The target was a four helix bundle protein, possibly one domain of it: MTTINKFEKLEIWQEAQLLAKEIHLISKETELKTNFRFKEQIKSSSGSMMDNIAEGFETDGNIEFGQFLSIAKGSVGKCRSQIYRLYDYEYISEDKFVELKNKYENLSDRIIKNFIAYLNKKDFKGTNFQ

The starting design was a 91-residue minibinder: MSIKDRFLDYIRSQGFSPEAIAFFERAARHYVPRSLRRARRKKAAAGEPPLTPEERQEAYNFGIAEAFLSAMRYQRDRRSGNPHPEDYLDQ

Here is the predicted structure of the unmutated complex.
Amino acid sequence: MTTINKFEKLEIWQEAQLLAKEIHLISKETELKTNFRFKEQIKSSSGSMMDNIAEGFETDGNIEFGQFLSIAKGSVGKCRSQIYRLYDYEYISEDKFVELKNKYENLSDRIIKNFIAYLNKKDFKGTNFQ
Amino acid sequence: MSIKDRFLDYIRSQGFSPEAIAFFERAARHYVPRSLRRARRKKAAAGEPPLTPEERQEAYNFGIAEAFLSAMRYQRDRRSGNPHPEDYLDQ
């Protein structure tokens, strides 16, 4: 019984997509819209999360999946750092800052949990991790 | 064999550089205590008892997996530059 056969069904991809959409809206609706360099930096980081999760899912091989998830996790960390800059520059409220920071921290943890679950379902040179 | 030893055996079998292997061990020393502290804080915030042995093992495995993913990124980035190890150790 499967049933994750498309990356669009992966919860970590779906959360990355929602966060990328929030960044997009912030880039249009706040003073970030006029900070062109920072806007492009944060849009690139948020897109990289989604793209690397998807590419990892499409890749055959435990290690290759891990490599793409590690890149995605790095981009999540980069976005989390950039959320501090959004707040420090007063482009977002404190409530929005706390919300986004928590969502990025949670996504980082879920990437790791997804990887552990993946390895437990696949033969990674032996029995399940305990 | 521990989860850490299984990851080390795998890394060695794939021909990772000595620097990347050393980084994995350094990352494990960083991420395992970090994972345990986070798990303990979560239990305390919920008013729950201290970690059970099973919960401790889960936190350990989480920290080792995080270290492994960080080492994979570090190894990849060494192929295209001279990454600084500190950039791969989240607080």

The site lay on the target's helices, where hydrophobic Ile63, Ile112, Phe115, Ile116 and Leu119 sat among polar Gln67 and Ser70 and charged Lys73 and Asp109. The binder met this surface mainly with helices 1 and 3.

All structures and outcomes here were computed rather than measured, with each change judged by how a structure prediction model rated the interface. Each round mutated the running best, initially the starting design.

## Round 1: positions 57, 62 and 76

Three mutations fell in binder helix 3: Gln57 to Glu, Phe62 to Tyr and Arg76 to Leu. Gln57 had no steady partner, Phe62 lay against target Asp109, Ile112 and Lys113, and Arg76 against target Ile71.

The calculation disfavored the set. Glu57 stayed unengaged, Tyr62 added a hydrogen bond to target Asp109, and Leu76 moved to target Gln67. Binder Arg38 and Glu66 lost their salt bridges, which may have outweighed the new bond.

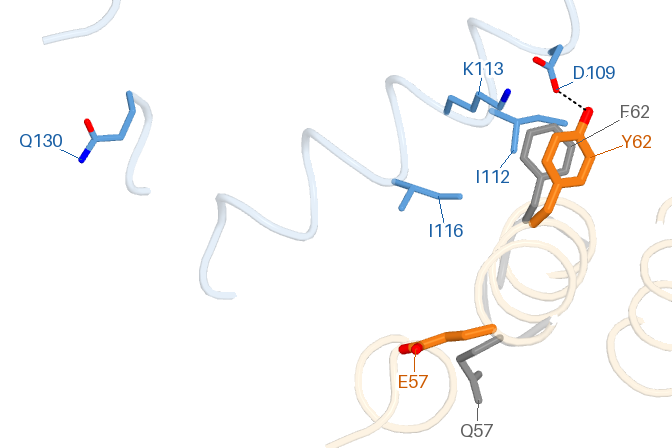
Phe62 to Tyr and Gln57 to Glu, with old side chains gray, new ones orange, and target residues, including Asp109, Ile112 and Lys113, blue. In every panel, a dashed line is a polar contact in that particular model; the text follows the consensus of the predictions, so the two can differ.

## Round 2: positions 7, 14 and 38

Phe7 to Leu and Gln14 to Arg in helix 1 joined Arg38 to Lys in helix 2. Phe7 had touched target Leu119, Phe124 and Phe129, Gln14 had no lasting contact, and Arg38 paired with target Asp109.

This variant was favored and became the running best. The binder shifted, setting Leu7 against target Phe115 and Leu119 and giving up several contacts with target Phe124 and Phe129. Lys38 preserved the existing salt bridge, while Arg14 formed another with target Glu64, plausibly anchoring helix 1.

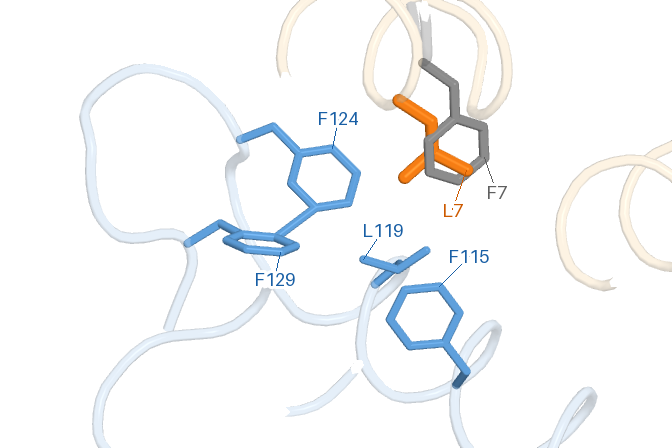
Phe7 to Leu, with target Phe115, Leu119, Phe124 and Phe129.

## Round 3: positions 62 and 73

Next came Phe62 to Ser and Arg73 to Val. Phe62 now spanned target Asp109, Ile112, Lys113 and Ile116, whereas Arg73 only grazed target Ser70 and Gly74.

The pair was strongly disfavored, and the model could not place the binder reliably. Losing the broad aromatic surface was a likely cause, though no contacts were available to confirm it.

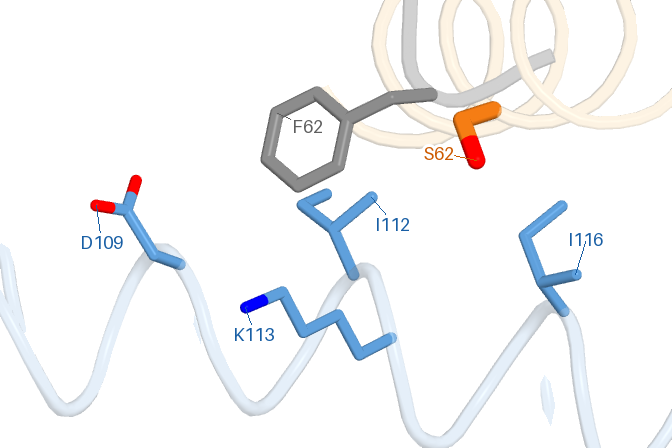
Phe62 to Ser, with target Asp109, Ile112, Lys113 and Ile116.

## Round 4: positions 62 and 90

Phe62 to Arg replaced the same ring, and Asp90 to Ala replaced a loop residue that paired with target Lys73.

The calculation strongly disfavored this. Arg62 formed a salt bridge with target Asp109 and touched Ile112, but left target Lys113 and Ile116, while Ala90 held nothing. The new charge pair apparently could not repay the lost packing and loop bridge.

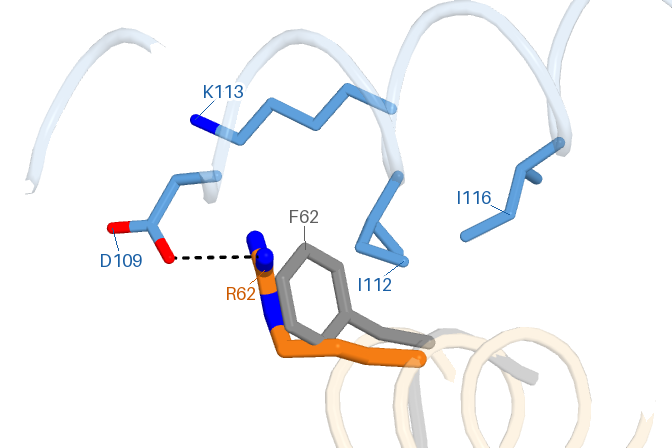
Phe62 to Arg beside target Asp109, Ile112, Lys113 and Ile116.

## Round 5: positions 66 and 72

Helix 3 received Glu66 to Tyr and Met72 to Ser. Glu66 had bridged to target Lys73 and touched Ile112, and Met72 had rested on target Gln67.

The result was heavily disfavored. Tyr66 kept both partners but exchanged the salt bridge for a hydrogen bond, and Ser72 scarcely reached target Gln67. Lost charge, lost bulk or both could have been responsible.

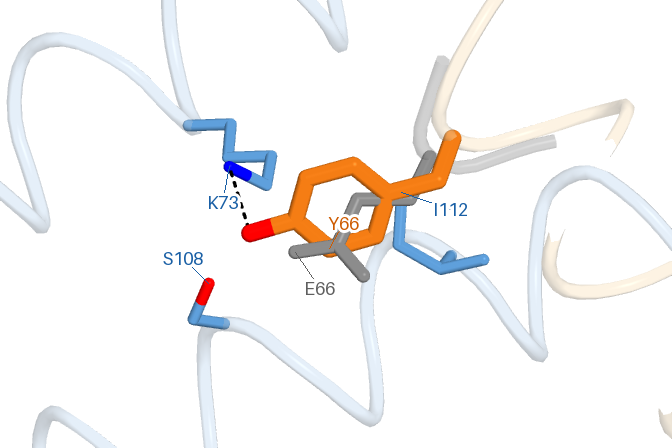
Glu66 to Tyr, with target Lys73, Ser108 and Ile112.

## Round 6: positions 6 and 62

Arg6 to Tyr changed a helix 1 residue that brushed target Leu119, while Phe62 to Val changed the ring lying along target Asp109 to Ile116.

Together they were strongly disfavored. Tyr6 found target Ile63 and Phe124, but Val62 retained only target Ile116. Valine, short and a poor helix former, probably left too much of that patch uncovered.

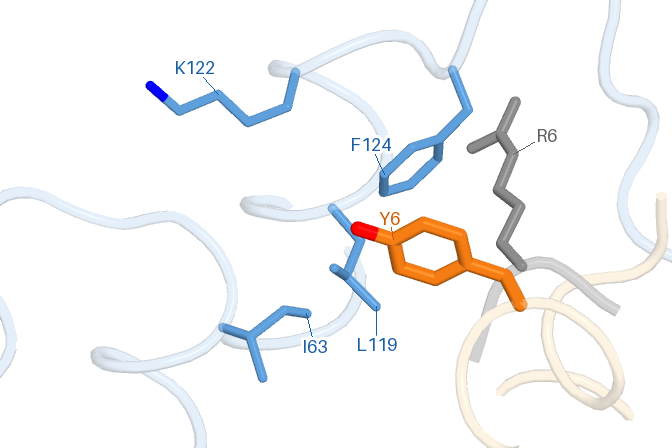
Arg6 to Tyr, with target Ile63, Leu119 and Phe124.

## Round 7: positions 62, 69 and 72

This round combined Phe62 to Ser, Leu69 to Gln and Met72 to Gly. Leu69 had nestled among target Gly66, Ser70, Ile112 and Phe115, between the Phe62 patch and Met72's contact with target Gln67.

The calculation disfavored the trio by a wide margin. Ser62 made only glancing contact, Gln69 held just target Ser70, Gly72 lost touch, and binder Arg14 lost its salt bridge. Stripping hydrophobic side chains from helix 3 likely overwhelmed some packing gained elsewhere.

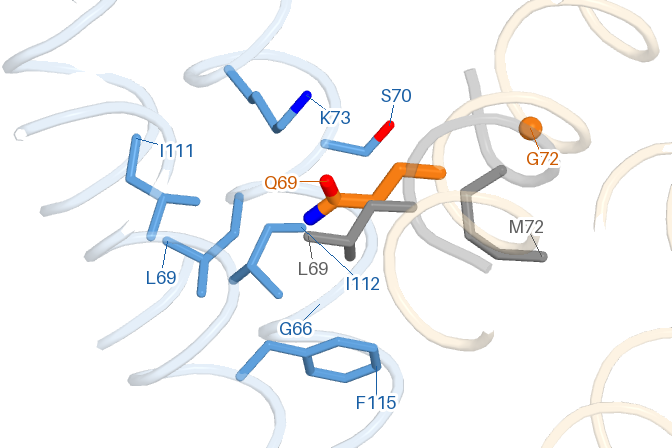
Leu69 to Gln and Met72 to Gly, with target Gly66, Ser70, Ile112 and Phe115.

## Round 8: positions 73 and 76

The mutations were Arg73 to Ala and Arg76 to Lys. The first arginine had skimmed target Ser70 and Gly74, and the second leaned on target Ile71.

This pair was disfavored. Ala73 made a backbone hydrogen bond with target Ser70 and Lys76 still met target Ile71, so the contacts did not explain the decline.

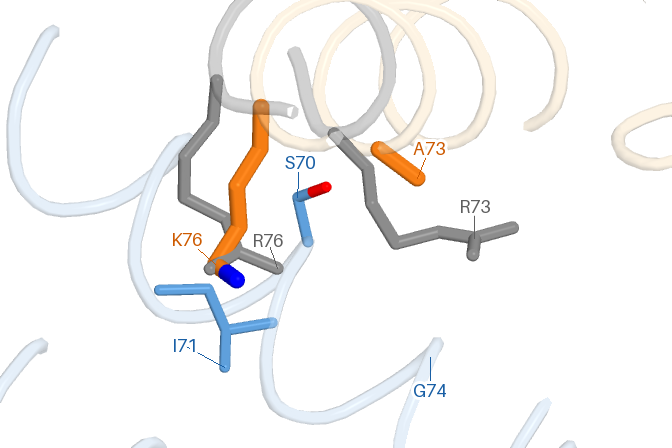
Arg73 to Ala and Arg76 to Lys, with target Ser70, Ile71 and Gly74.

## Round 9: positions 10 and 69

Tyr10 to Leu altered a helix 1 contact with target Ile63, and Leu69 to Ile reshaped the side chain among target Gly66, Ser70, Ile112 and Phe115.

The calculation disfavored the swaps. Both new residues kept those partners, but binder Glu66 lost its bridge to target Lys73. Isoleucine branches closer to the backbone and may have disturbed the local fit.

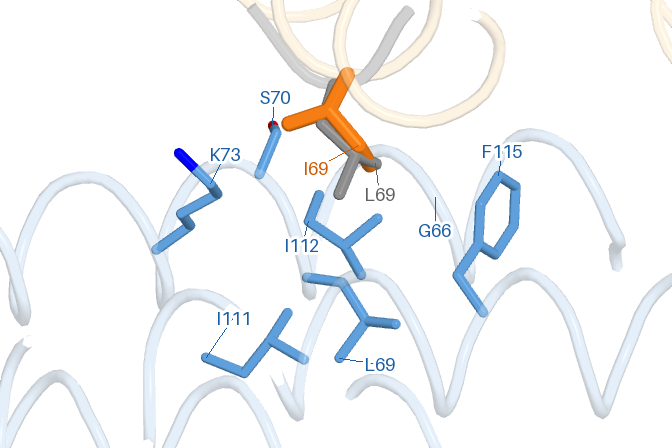
Leu69 to Ile among target Gly66, Ser70, Ile112 and Phe115.

## Round 10: positions 62 and 69

Phe62 to Asp and Leu69 to Gln put polar groups at two positions that had shared contact with target Ile112.

They were strongly disfavored, and no dependable binding arrangement emerged. Burying polar groups on a hydrophobic surface is costly, and Asp62 may also have repelled target Asp109.

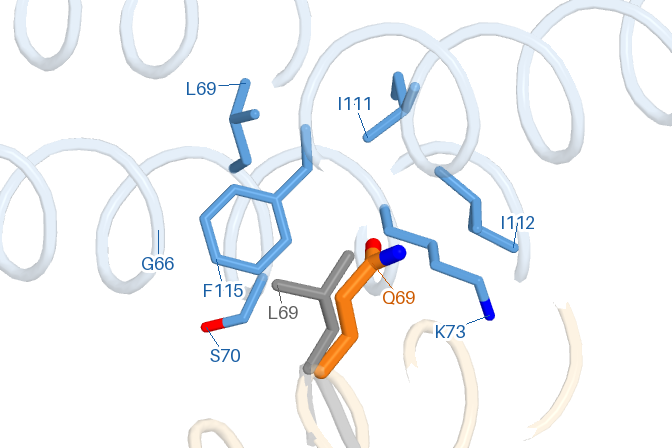
Leu69 to Gln, overlaid on the earlier design's pose, with target Ser70, Ile112 and Phe115.

## Round 11: positions 61 and 62

Asn61 to Asp accompanied Phe62 to His. Asn61 had lightly touched target Ile116, at one end of the patch covered by Phe62.

The variant was disfavored. Asp61 remained marginal, and His62 kept target Ile112 and Lys113 but not Asp109 or Ile116. The smaller, more polar ring seemed only a partial substitute.

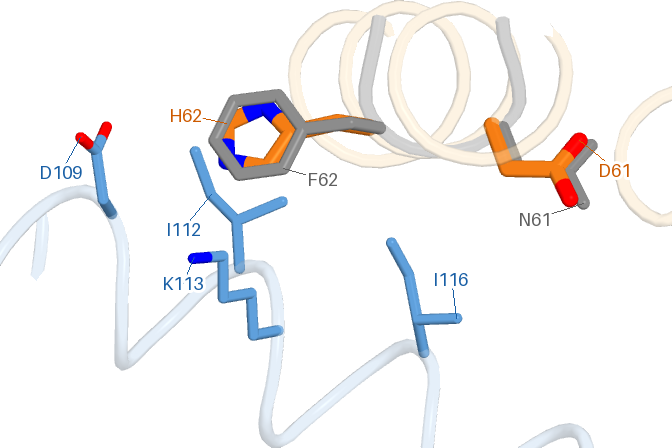
Phe62 to His and Asn61 to Asp, with target Asp109, Ile112, Lys113 and Ile116.

## Round 12: positions 72 and 73

Met72 to Leu came with Arg73 to Gln. Met72 had lain on target Gln67, with Arg73 just reaching target Ser70 and Gly74.

The calculation favored the pair, and both entered the running best. Leu72 contacted target Gly66, Gln67 and Ser70. Binder Gln73 and Leu69 made backbone hydrogen bonds with target Ser70, while binder Arg76 gained hydrogen bonds to target Gln67 and Ser70. This stretch of helix 3 appeared to seat more snugly, though neither mutation was tested alone.

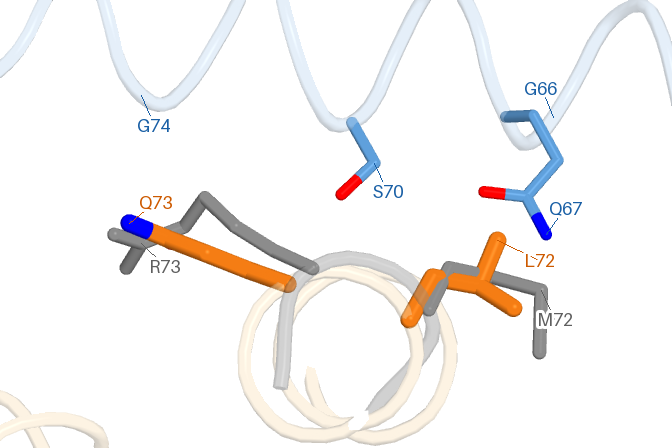
Met72 to Leu and Arg73 to Gln, with target Gly66, Gln67, Ser70 and Gly74.

## Round 13: positions 65 and 69

Ala65 to Tyr was paired with Leu69 to Thr. Ala65 had faced target Ile116, and Leu69 had touched target Ser70, Ile112 and Phe115.

This was strongly disfavored, leaving the binder's placement uncertain. Tyrosine may have crowded a space suited to a methyl group, while threonine probably underfilled leucine's place.

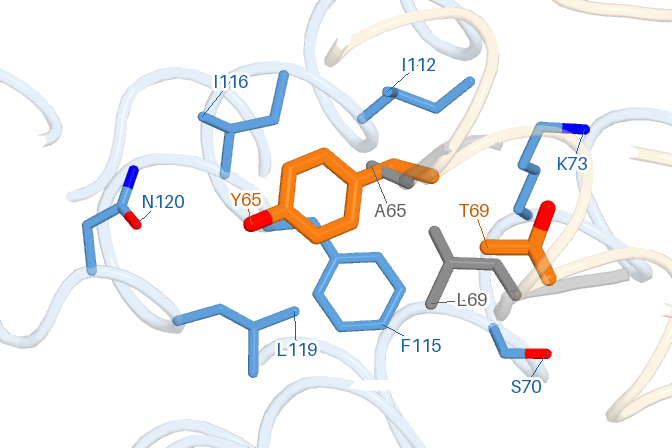
Leu69 to Thr and Ala65 to Tyr, with target Ser70, Ile112, Phe115 and Ile116.

## Round 14: positions 10 and 16

Tyr10 to Glu was tried with Phe16 to Tyr. Tyr10 had rested against target Ile63, and Phe16, in a loop, had grazed target Gln67.

The calculation strongly favored this design, making it the running best. Glu10 still touched target Ile63 and added a hydrogen bond to target Asn62, while Tyr16 stayed peripheral. Binder Ile11 and Asn61 gained packing against target Ile63 and Ile116, respectively. A slimmer, polar residue at position 10 may have let helix 1 settle, although Tyr16 could have contributed.

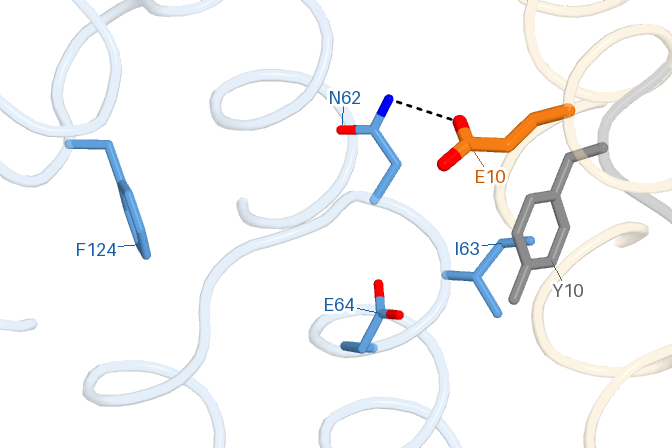
Tyr10 to Glu, with target Asn62, Ile63 and Glu64.

## Round 15: positions 62 and 66

Phe62 to Leu and Glu66 to Asp shortened two side chains that touched target Ile112, with Phe62 also covering target Asp109, Lys113 and Ile116.

The combination was disfavored. Asp66 made a salt bridge with target Lys73, but Leu62 reached only target Lys113, suggesting that hydrophobicity without the ring's breadth was insufficient.

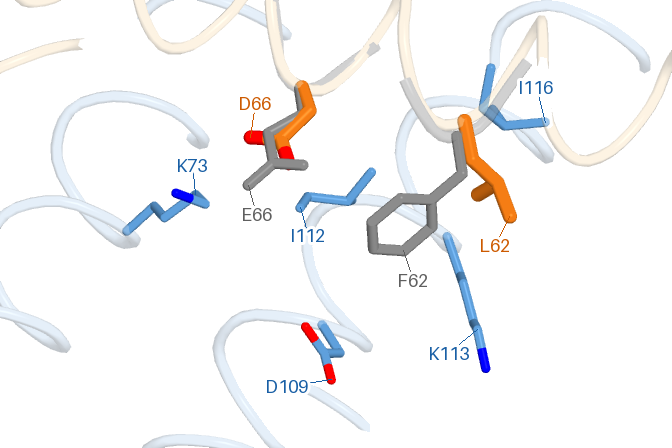
Phe62 to Leu and Glu66 to Asp, with target Lys73, Ile112, Lys113 and Ile116.

## Round 16: positions 6 and 14

Helix 1 took Arg6 to Val and Arg14 to Met. Arg6 had hydrogen bonded to the backbone of target Leu119, and Arg14 had touched target Ile63 while pairing with target Glu64.

The calculation disfavored the change. Val6 merely brushed target Asp123, and Met14 kept the packing without the salt bridge. Losing both polar links probably cost more than the contacts gained elsewhere returned.

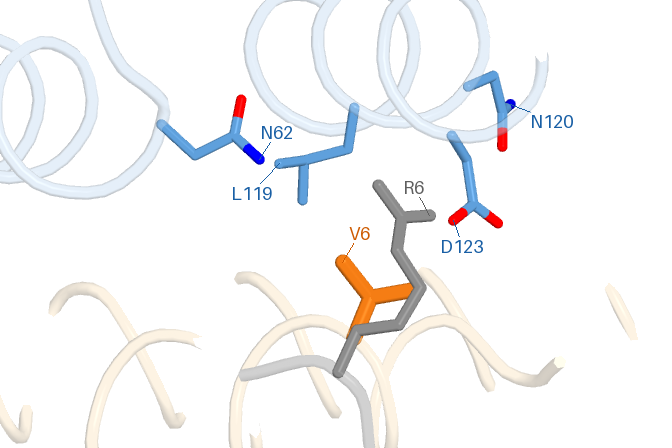
Arg6 to Val, with target Asn62, Leu119, Asn120 and Asp123.

## What this target wants

The best design came from round 14 and was strongly favored over the start, with a confidently predicted interface: MSIKDRLLDEIRSRGYSPEAIAFFERAARHYVPRSLRKARRKKAAAGEPPLTPEERQEAYNFGIAEAFLSALQYQRDRRSGNPHPEDYLDQ

It carried Phe7 to Leu, Tyr10 to Glu, Gln14 to Arg, Phe16 to Tyr, Arg38 to Lys, Met72 to Leu and Arg73 to Gln.

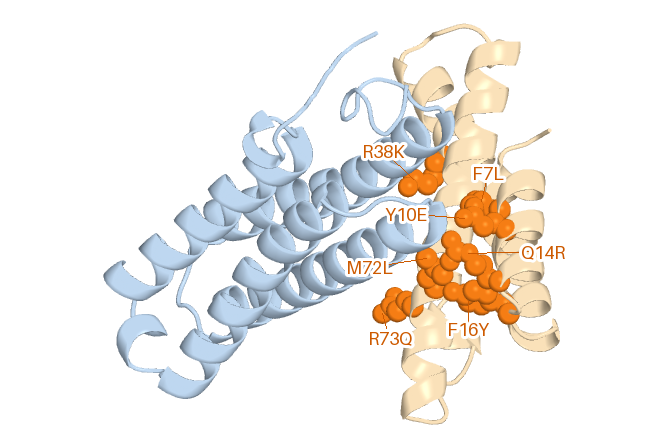
The final complex, with the target pale blue, the binder pale orange and side chains that differ from the start as orange spheres.

The predictions favored a hydrophobic stripe along binder helix 3: Phe62 across target Ile112 and Ile116, small Ala65 against target Ile116, Phe68 and Leu69 on target Phe115, and Leu72 over target Gly66 and Gln67. Beside it, binder Gln73 and Arg76 supplied hydrogen bonds around target Ser70.

On helix 1, they favored Leu7 against target Leu119 and Ile11 against target Ile63, with polar side chains matched to nearby partners: Glu10 for target Asn62, Arg14 for target Glu64, and Arg6 for the target backbone.

Because mutations always came in groups, lessons about single positions remain inferences. Still, every variant that replaced binder Phe62 or Leu69 was disfavored, even when it gained a hydrogen bond or salt bridge. The predictions favored keeping both, avoiding small or polar replacements along the stripe, and adding polar contacts around its edges.